# An antibody Fv against a streptococcal cyclophilin-like protein

Let's begin with the surface the binder covers. It is made mostly of strands from the two ends of the target chain, together with a short loop and a bit of helix, and it offers hydrophobic side chains alongside histidines and charges of both signs. The target is a cyclophilin-like domain-containing protein from Streptococcus, and our sequence may be just one domain of it.

Here is the target: MFLISIHEERFELQLLDSPAAREFEALLPLTIEMKHVNSNEVYATLGTRFTSEDKKAGQIYAGDLKLWNGEGLVLFYHDFPSQYAYTDLGTVVNVKGLAQALSHSSRVTFMKV

And here is the starting Fv: VH: EVQLQQSGAELARPGASVKLSCKASGYTFTDHSIQWVKQRPGQGLEWIGAIYPDDGETRYIQNFKGKATLTADKSSSTAYMQLSSLASEDSAVYYCARRGGLDTLGGLYYWGQGTSVTVSS VL: DIVMTQSPASLSMAIGEKVTIRCITSTDVKFGVNWYQQKPGEPPKLLISEFNRRAPGVPSRFSSSGYGTDFVFTIENMLSEDVADYYCLQSYSRVRTFGGGTKLEIK

Predicted starting complex, target first:
């Protein structure tokens, strides 16, 4: 099972069974300072390139975890339409409280439990 | 090495206030909450509340709202708990504690040595 | 606030026996229960963290199980050094709560 911890709140993460998601899993545990973008998401570069398969998102959902340009980690906390392409990594199972936790802290820990 | 060093024993009269301190070292103070726990003589543990030093957010169990006030000073890496309107039931040992790392998830792994508060006429 | 009902309040066991302590939570806390040991004059010591995970350095005779509202802490093969008070704590909620505790003694 995978978790995201933000401001000492926990969120269950479900990772895809894909090359990019497996490469991301290999970095865990990972604590990273992320930056809010557009009041919709937090973003950070991981300092390494991933095997990626970019697809146009069409619709973003809160809790989506995606890869931007093969190296940028993106965690979304609002629903919105998008014309940009991403590689999917996974999703947060229950997003209740996610946006609120990110409003207190953008220091995000990803872990396998 | 993570350490939580608590202030010394307090003796107070009913109706007074005391302010307890918990000085943290060995880690970045703003990265973790400091949580506070009460234990009366011969009694169990009671969780009081927590403070997150980064933004000053506090959380209290209902019974301690209005009794305890949690603050933190980033510059001295010190958390404080003020107990107001002291009564005999406030006589206890008070601990500060911090969560451990990834190995302990949400568990309180680091503990101060405790501060004894005695309220007597 | 989430109520934690811990039982029994006290327990006398012989060396080598199996110790069982229970916590029932008033609401679903998933895997969010922790277990502490406390000896006289000392602060509590974390034995089992969330997800029934043993804390670093804790012997394998200590374990826990449970999910949701019903949690069990176990000591296999009690030793004299296990004489202590034991507490459960739910850390699922932003406001945490302890169980009432269990005093464990040698029979």

The complexes we discuss are computer models, and every binding outcome is a prediction drawn from them, with nothing measured. Binder residues carry H: for the heavy chain or L: for the light chain, and target residues have no prefix. Numbering runs sequentially along each chain, without an antibody scheme.

At the start, the heavy chain meets His7 and Glu8 in the loop, His104 in the helix, and Pro29, Arg107 and Met111 in the strands. The light chain covers Met1 and Leu3, and both chains reach Glu9, Arg10 and Val113.

## The His7 loop and the neighbouring strands

Our first trial combines H:T30A and H:S33F in CDR-H1, and by the model the result is more likely to bind. Position 30 has no lasting contact with the target as either residue. H:Ser33 hydrogen-bonds to Glu8 through both side chain and backbone, whereas H:Phe33 keeps the backbone bond and lays its ring against His7 and Glu8. Elsewhere, L:Phe51 leaves Met1. The added packing is a plausible explanation, but we cannot divide the credit between substitutions made together. Both go into the running best.

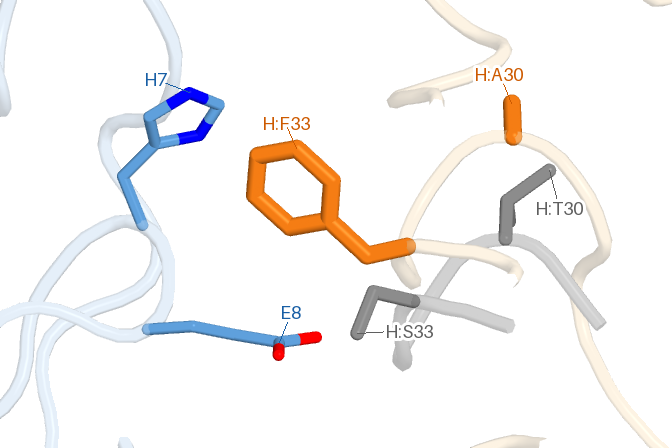
H:S33F and H:T30A with target His7 and Glu8, showing old side chains in gray, new ones in orange and target residues in blue. Dashes in these pictures mark polar contacts in a single prediction; the discussion ignores those that don't recur across predictions.

Next comes H:L105P in CDR-H3, which the model finds much less likely to bind. In the running best, H:Leu105 rests against Met111. The proline variant has no reliable placement on the target, so we have no new contacts to read. Proline shortens the side chain's reach and constrains the backbone, and either could upset this loop.

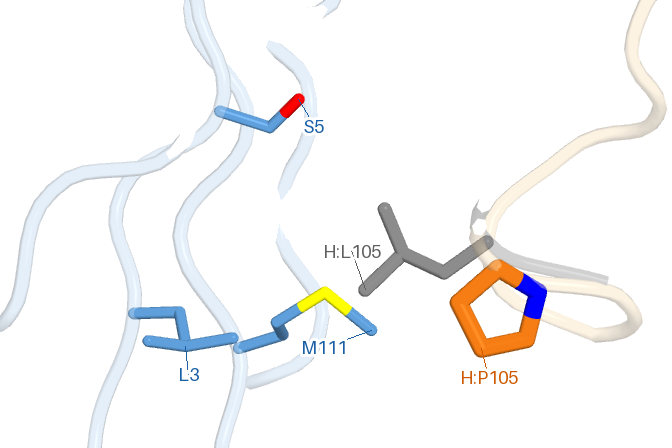
H:L105P laid onto the earlier design's pose, with target Leu3, Ser5 and Met111.

With H:F33Y, predicted binding becomes far less likely. H:Phe33 lies against His7 and Glu8, and with tyrosine the model cannot settle on a complex. The only difference is a hydroxyl, which suggests that the ring's tip has no room, or no partner, for a polar group.

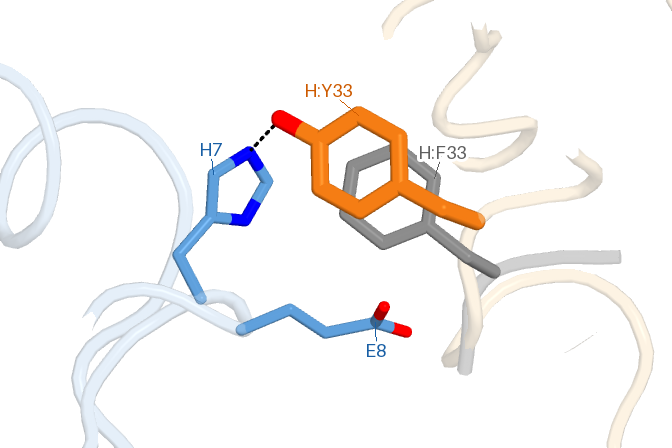
H:F33Y beside target His7 and Glu8.

H:E57D, in CDR-H2, gives a design the model considers more likely to bind. The glutamate both hydrogen-bonds to and leans on His7 and His104. Aspartate keeps the bond to His7 and the packing against His104, while nearby H:Arg59 gains a hydrogen bond to the backbone of His7. Perhaps the shorter acid leaves its neighbour room to reach the loop. This becomes the running best.

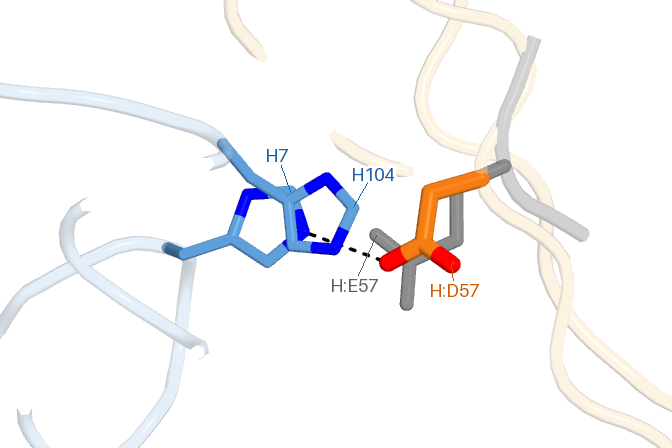
H:E57D with target His7 and His104.

## The heavy-chain loops from Pro29 to Arg107

Back in CDR-H3, H:D103Y makes binding much less likely in the model. Neither aspartate nor tyrosine holds a contact with the target, so the contacts do not explain this result. The aspartate may help shape the loop.

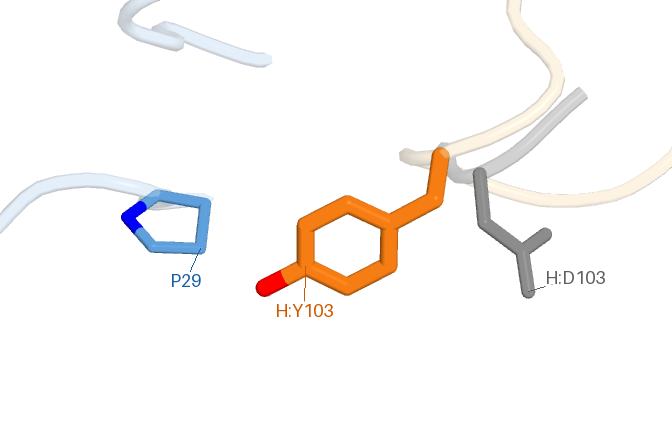
H:D103Y near target Pro29.

Now take H:Y52R together with H:L105K, a pair that is far less likely to bind, by the model. H:Tyr52 sits against His7 and H:Leu105 against Met111, but the variant finds no dependable pose. Two packing side chains become flexible, positively charged ones, and either change could be responsible.

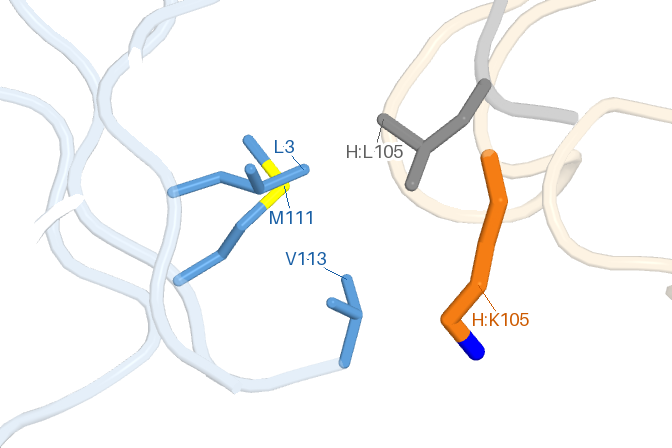
H:L105K laid onto the earlier design's pose, with target Leu3, Met111 and Val113.

What about H:Y52E on its own? The predicted likelihood of binding falls sharply, and the model again cannot place the binder with confidence. Tyrosine offers His7 a broad, flat face that glutamate lacks, so we can infer that the ring matters here.

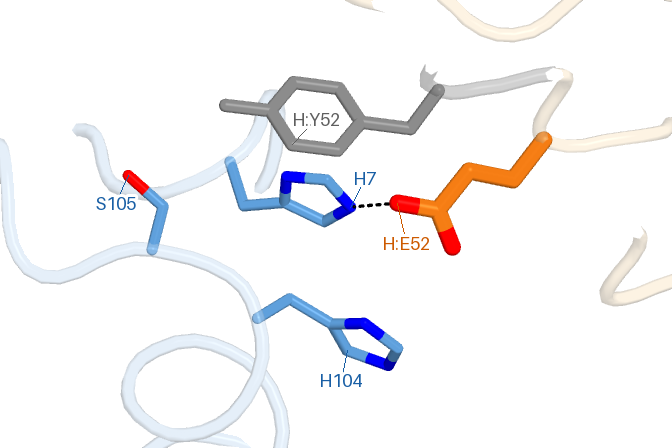
H:Y52E with target His7, His104 and Ser105.

The CDR-H1 substitution H:D31S leaves the design much less likely to bind in the model. H:Asp31 forms a salt bridge with Arg107, and the serine variant's position on the target is uncertain. A short, neutral side chain cannot balance the arginine's charge, which probably accounts for the loss.

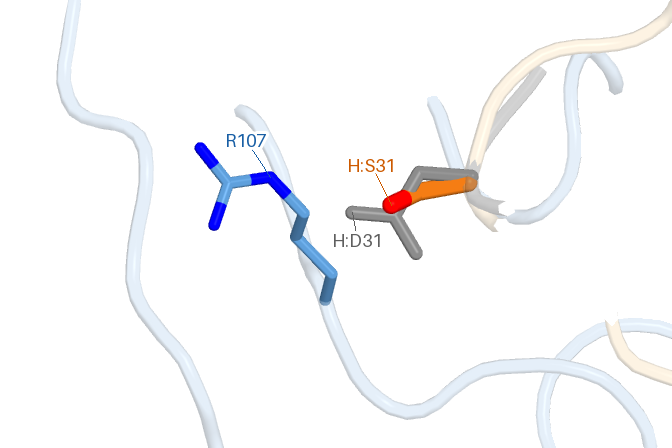
H:D31S beside target Arg107.

Pairing H:L102V with L:E50W yields a variant that the model deems far less likely to bind. H:Leu102 nestles against Pro29 and Met111, and L:Glu50 makes a salt bridge with Arg10. No trustworthy complex emerges after the change. Valine has less reach, and tryptophan puts bulk in place of a complementary charge, but this trial cannot separate the two effects.

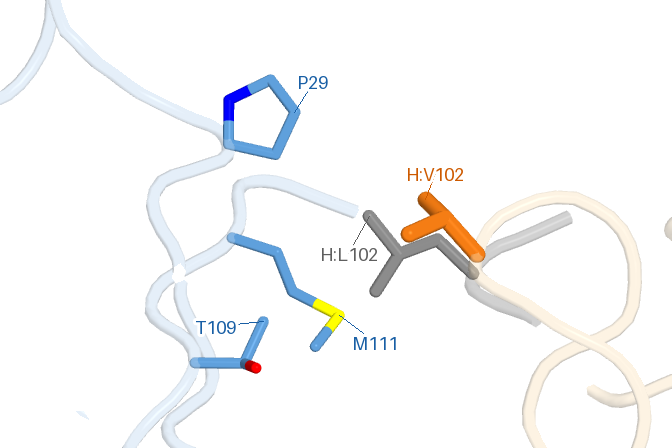
H:L102V laid onto the earlier design's pose, with target Pro29, Thr109 and Met111.

## Around Leu3 and Arg10

Turning to CDR-L2, L:N52G is more likely to bind, by the model. Neither asparagine nor glycine makes a persistent target contact, so we have to look elsewhere. L:Phe31 now lies against Leu3 and Arg10, and H:Arg99 regains a salt bridge to Glu8 that it had in the starting design. L:Arg96 also no longer sits close to the like charge of Arg10. Glycine's backbone freedom may let the surrounding loops settle differently. We carry it forward in the running best.

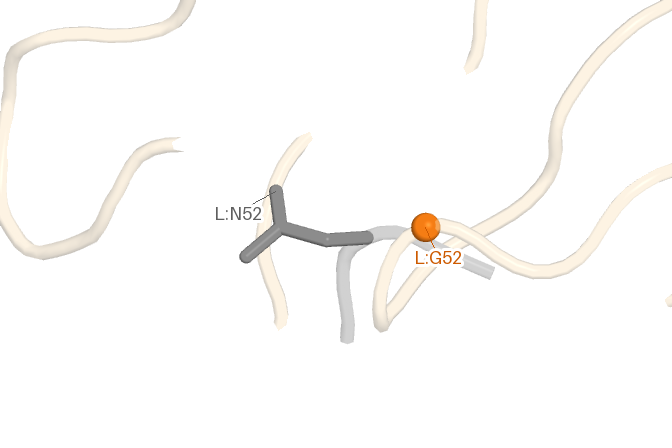
L:N52G, with no target residue close enough to be drawn.

One position over, L:F51W makes the design much less likely to bind, according to the model. Tryptophan touches Leu3 and Val113 just as phenylalanine does, but L:Phe31 loses its hold on Leu3 and Arg10. The larger ring seems to keep its own contacts at a neighbour's expense.

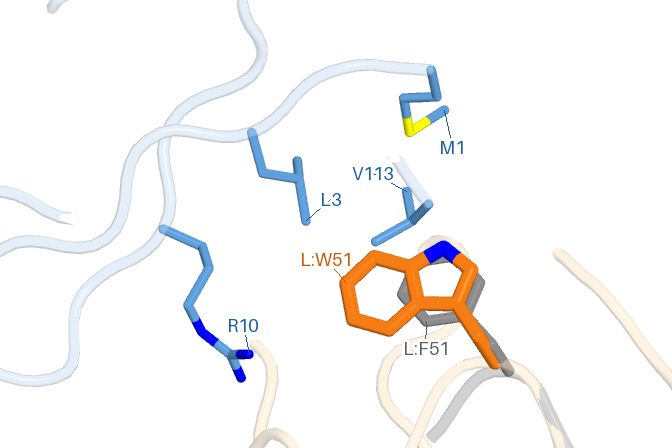
L:F51W among target Met1, Leu3, Arg10 and Val113.

For H:R99K combined with L:F31L, the model's verdict is far less likely to bind. H:Arg99 presses against Glu8 and forms a salt bridge with it, despite lying near Arg10, while L:Phe31 covers Leu3 and Arg10. The variant has no convincing pose. Both substitutions look conservative, yet each removes a flat group, a guanidinium or an aromatic ring. We cannot say which matters more.

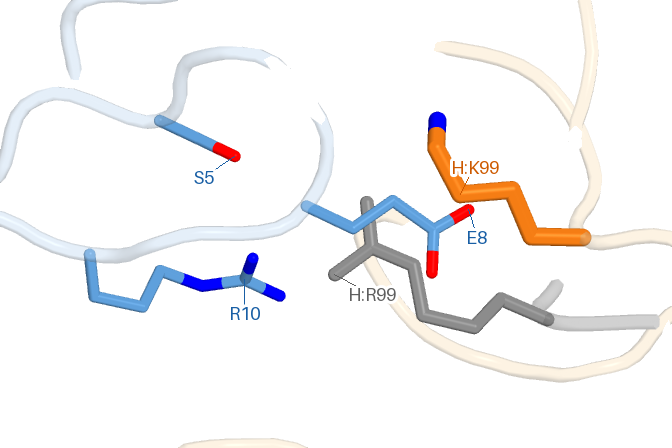
H:R99K with target Ser5, Glu8 and Arg10.

## Met111, Met1 and the histidines

With H:L105T, the design is less likely to bind, by the model. In this running best, H:Leu105 only grazes Arg10 and Met111, and threonine keeps just a faint touch on Arg10. Such light contacts explain little. Taken with the proline and the paired lysine variant, the result suggests that leucine's hydrophobic bulk suits this spot, perhaps partly by supporting the loop.

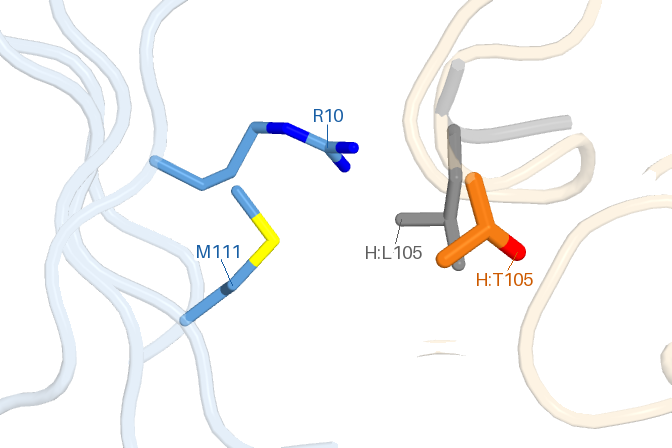
H:L105T with target Arg10 and Met111.

In CDR-L1, L:K30I is about as likely to bind as the running best, by the model. Lysine has no regular contact with the target, and isoleucine merely brushes Met1. That is apparently too little to matter, and the lysine stays.

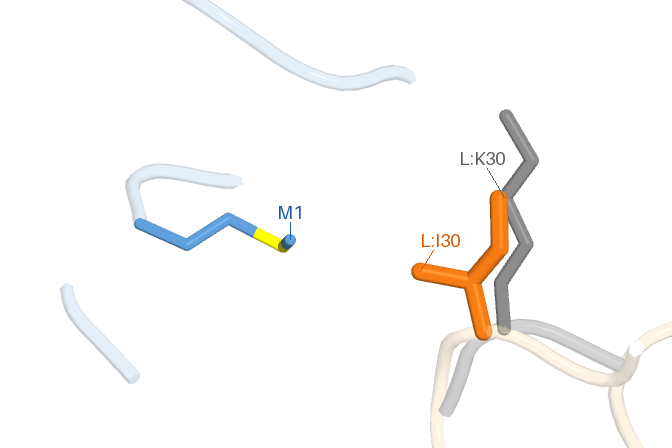
L:K30I near target Met1.

Putting H:Y52G together with H:D57N makes binding much less likely in the model. Glycine gives up the tyrosine's contact with His7. Asparagine rests against His7 and His104 but lacks the aspartate's hydrogen bond to His7. Losing the ring fits the other results at position 52, although the asparagine may contribute too.

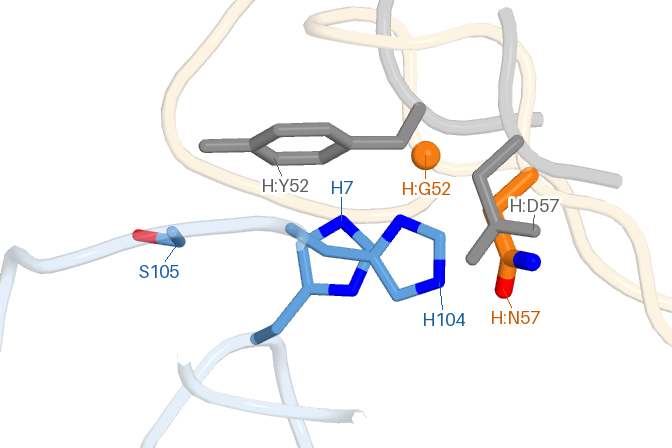
H:D57N and H:Y52G with target His7, His104 and Ser105.

## What this target wants

The best design overall carries H:T30A, H:S33F, H:E57D and L:N52G. By the model it is much more likely to bind than the starting Fv, and its interface is predicted with confidence.

Here is its sequence: VH: EVQLQQSGAELARPGASVKLSCKASGYTFADHFIQWVKQRPGQGLEWIGAIYPDDGDTRYIQNFKGKATLTADKSSSTAYMQLSSLASEDSAVYYCARRGGLDTLGGLYYWGQGTSVTVSS VL: DIVMTQSPASLSMAIGEKVTIRCITSTDVKFGVNWYQQKPGEPPKLLISEFGRRAPGVPSRFSSSGYGTDFVFTIENMLSEDVADYYCLQSYSRVRTFGGGTKLEIK

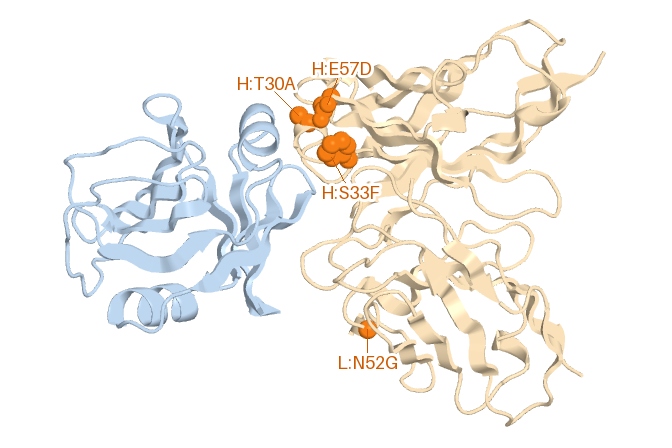
The whole final complex, with the target in pale blue, the binder in pale orange and side chains that differ from the start as orange spheres.

Around His7, the predictions favor aromatic rings, H:Phe33 and H:Tyr52, and a short acid, H:Asp57. They also favor complementary charges. In the final model, H:Asp31 pairs with Arg107 and L:Glu50 with Arg10, H:Arg99 and L:Arg96 meet Glu8, and H:Arg59 and L:Arg94 meet Glu9. H:Gln35 and H:Asp55 add hydrogen bonds to Glu8 and His104, respectively. Of these charged partners, only H:Asp31 is tested alone.

Across the strands, the favored design uses moderately sized hydrophobic side chains: H:Leu102 on Pro29, L:Phe51 on Leu3 and Val113, and L:Phe31 on Leu3 and Arg10. The predictions also prefer H:Leu105, H:Asp103 and L:Gly52 to the alternatives tried, even though they have little or no direct contact.

So the predictions steer us away from enlarging the rings at H:33 and L:51, removing the ring at H:52, neutralizing H:Asp31, or assuming that a loop residue is free to change because it does not touch the target.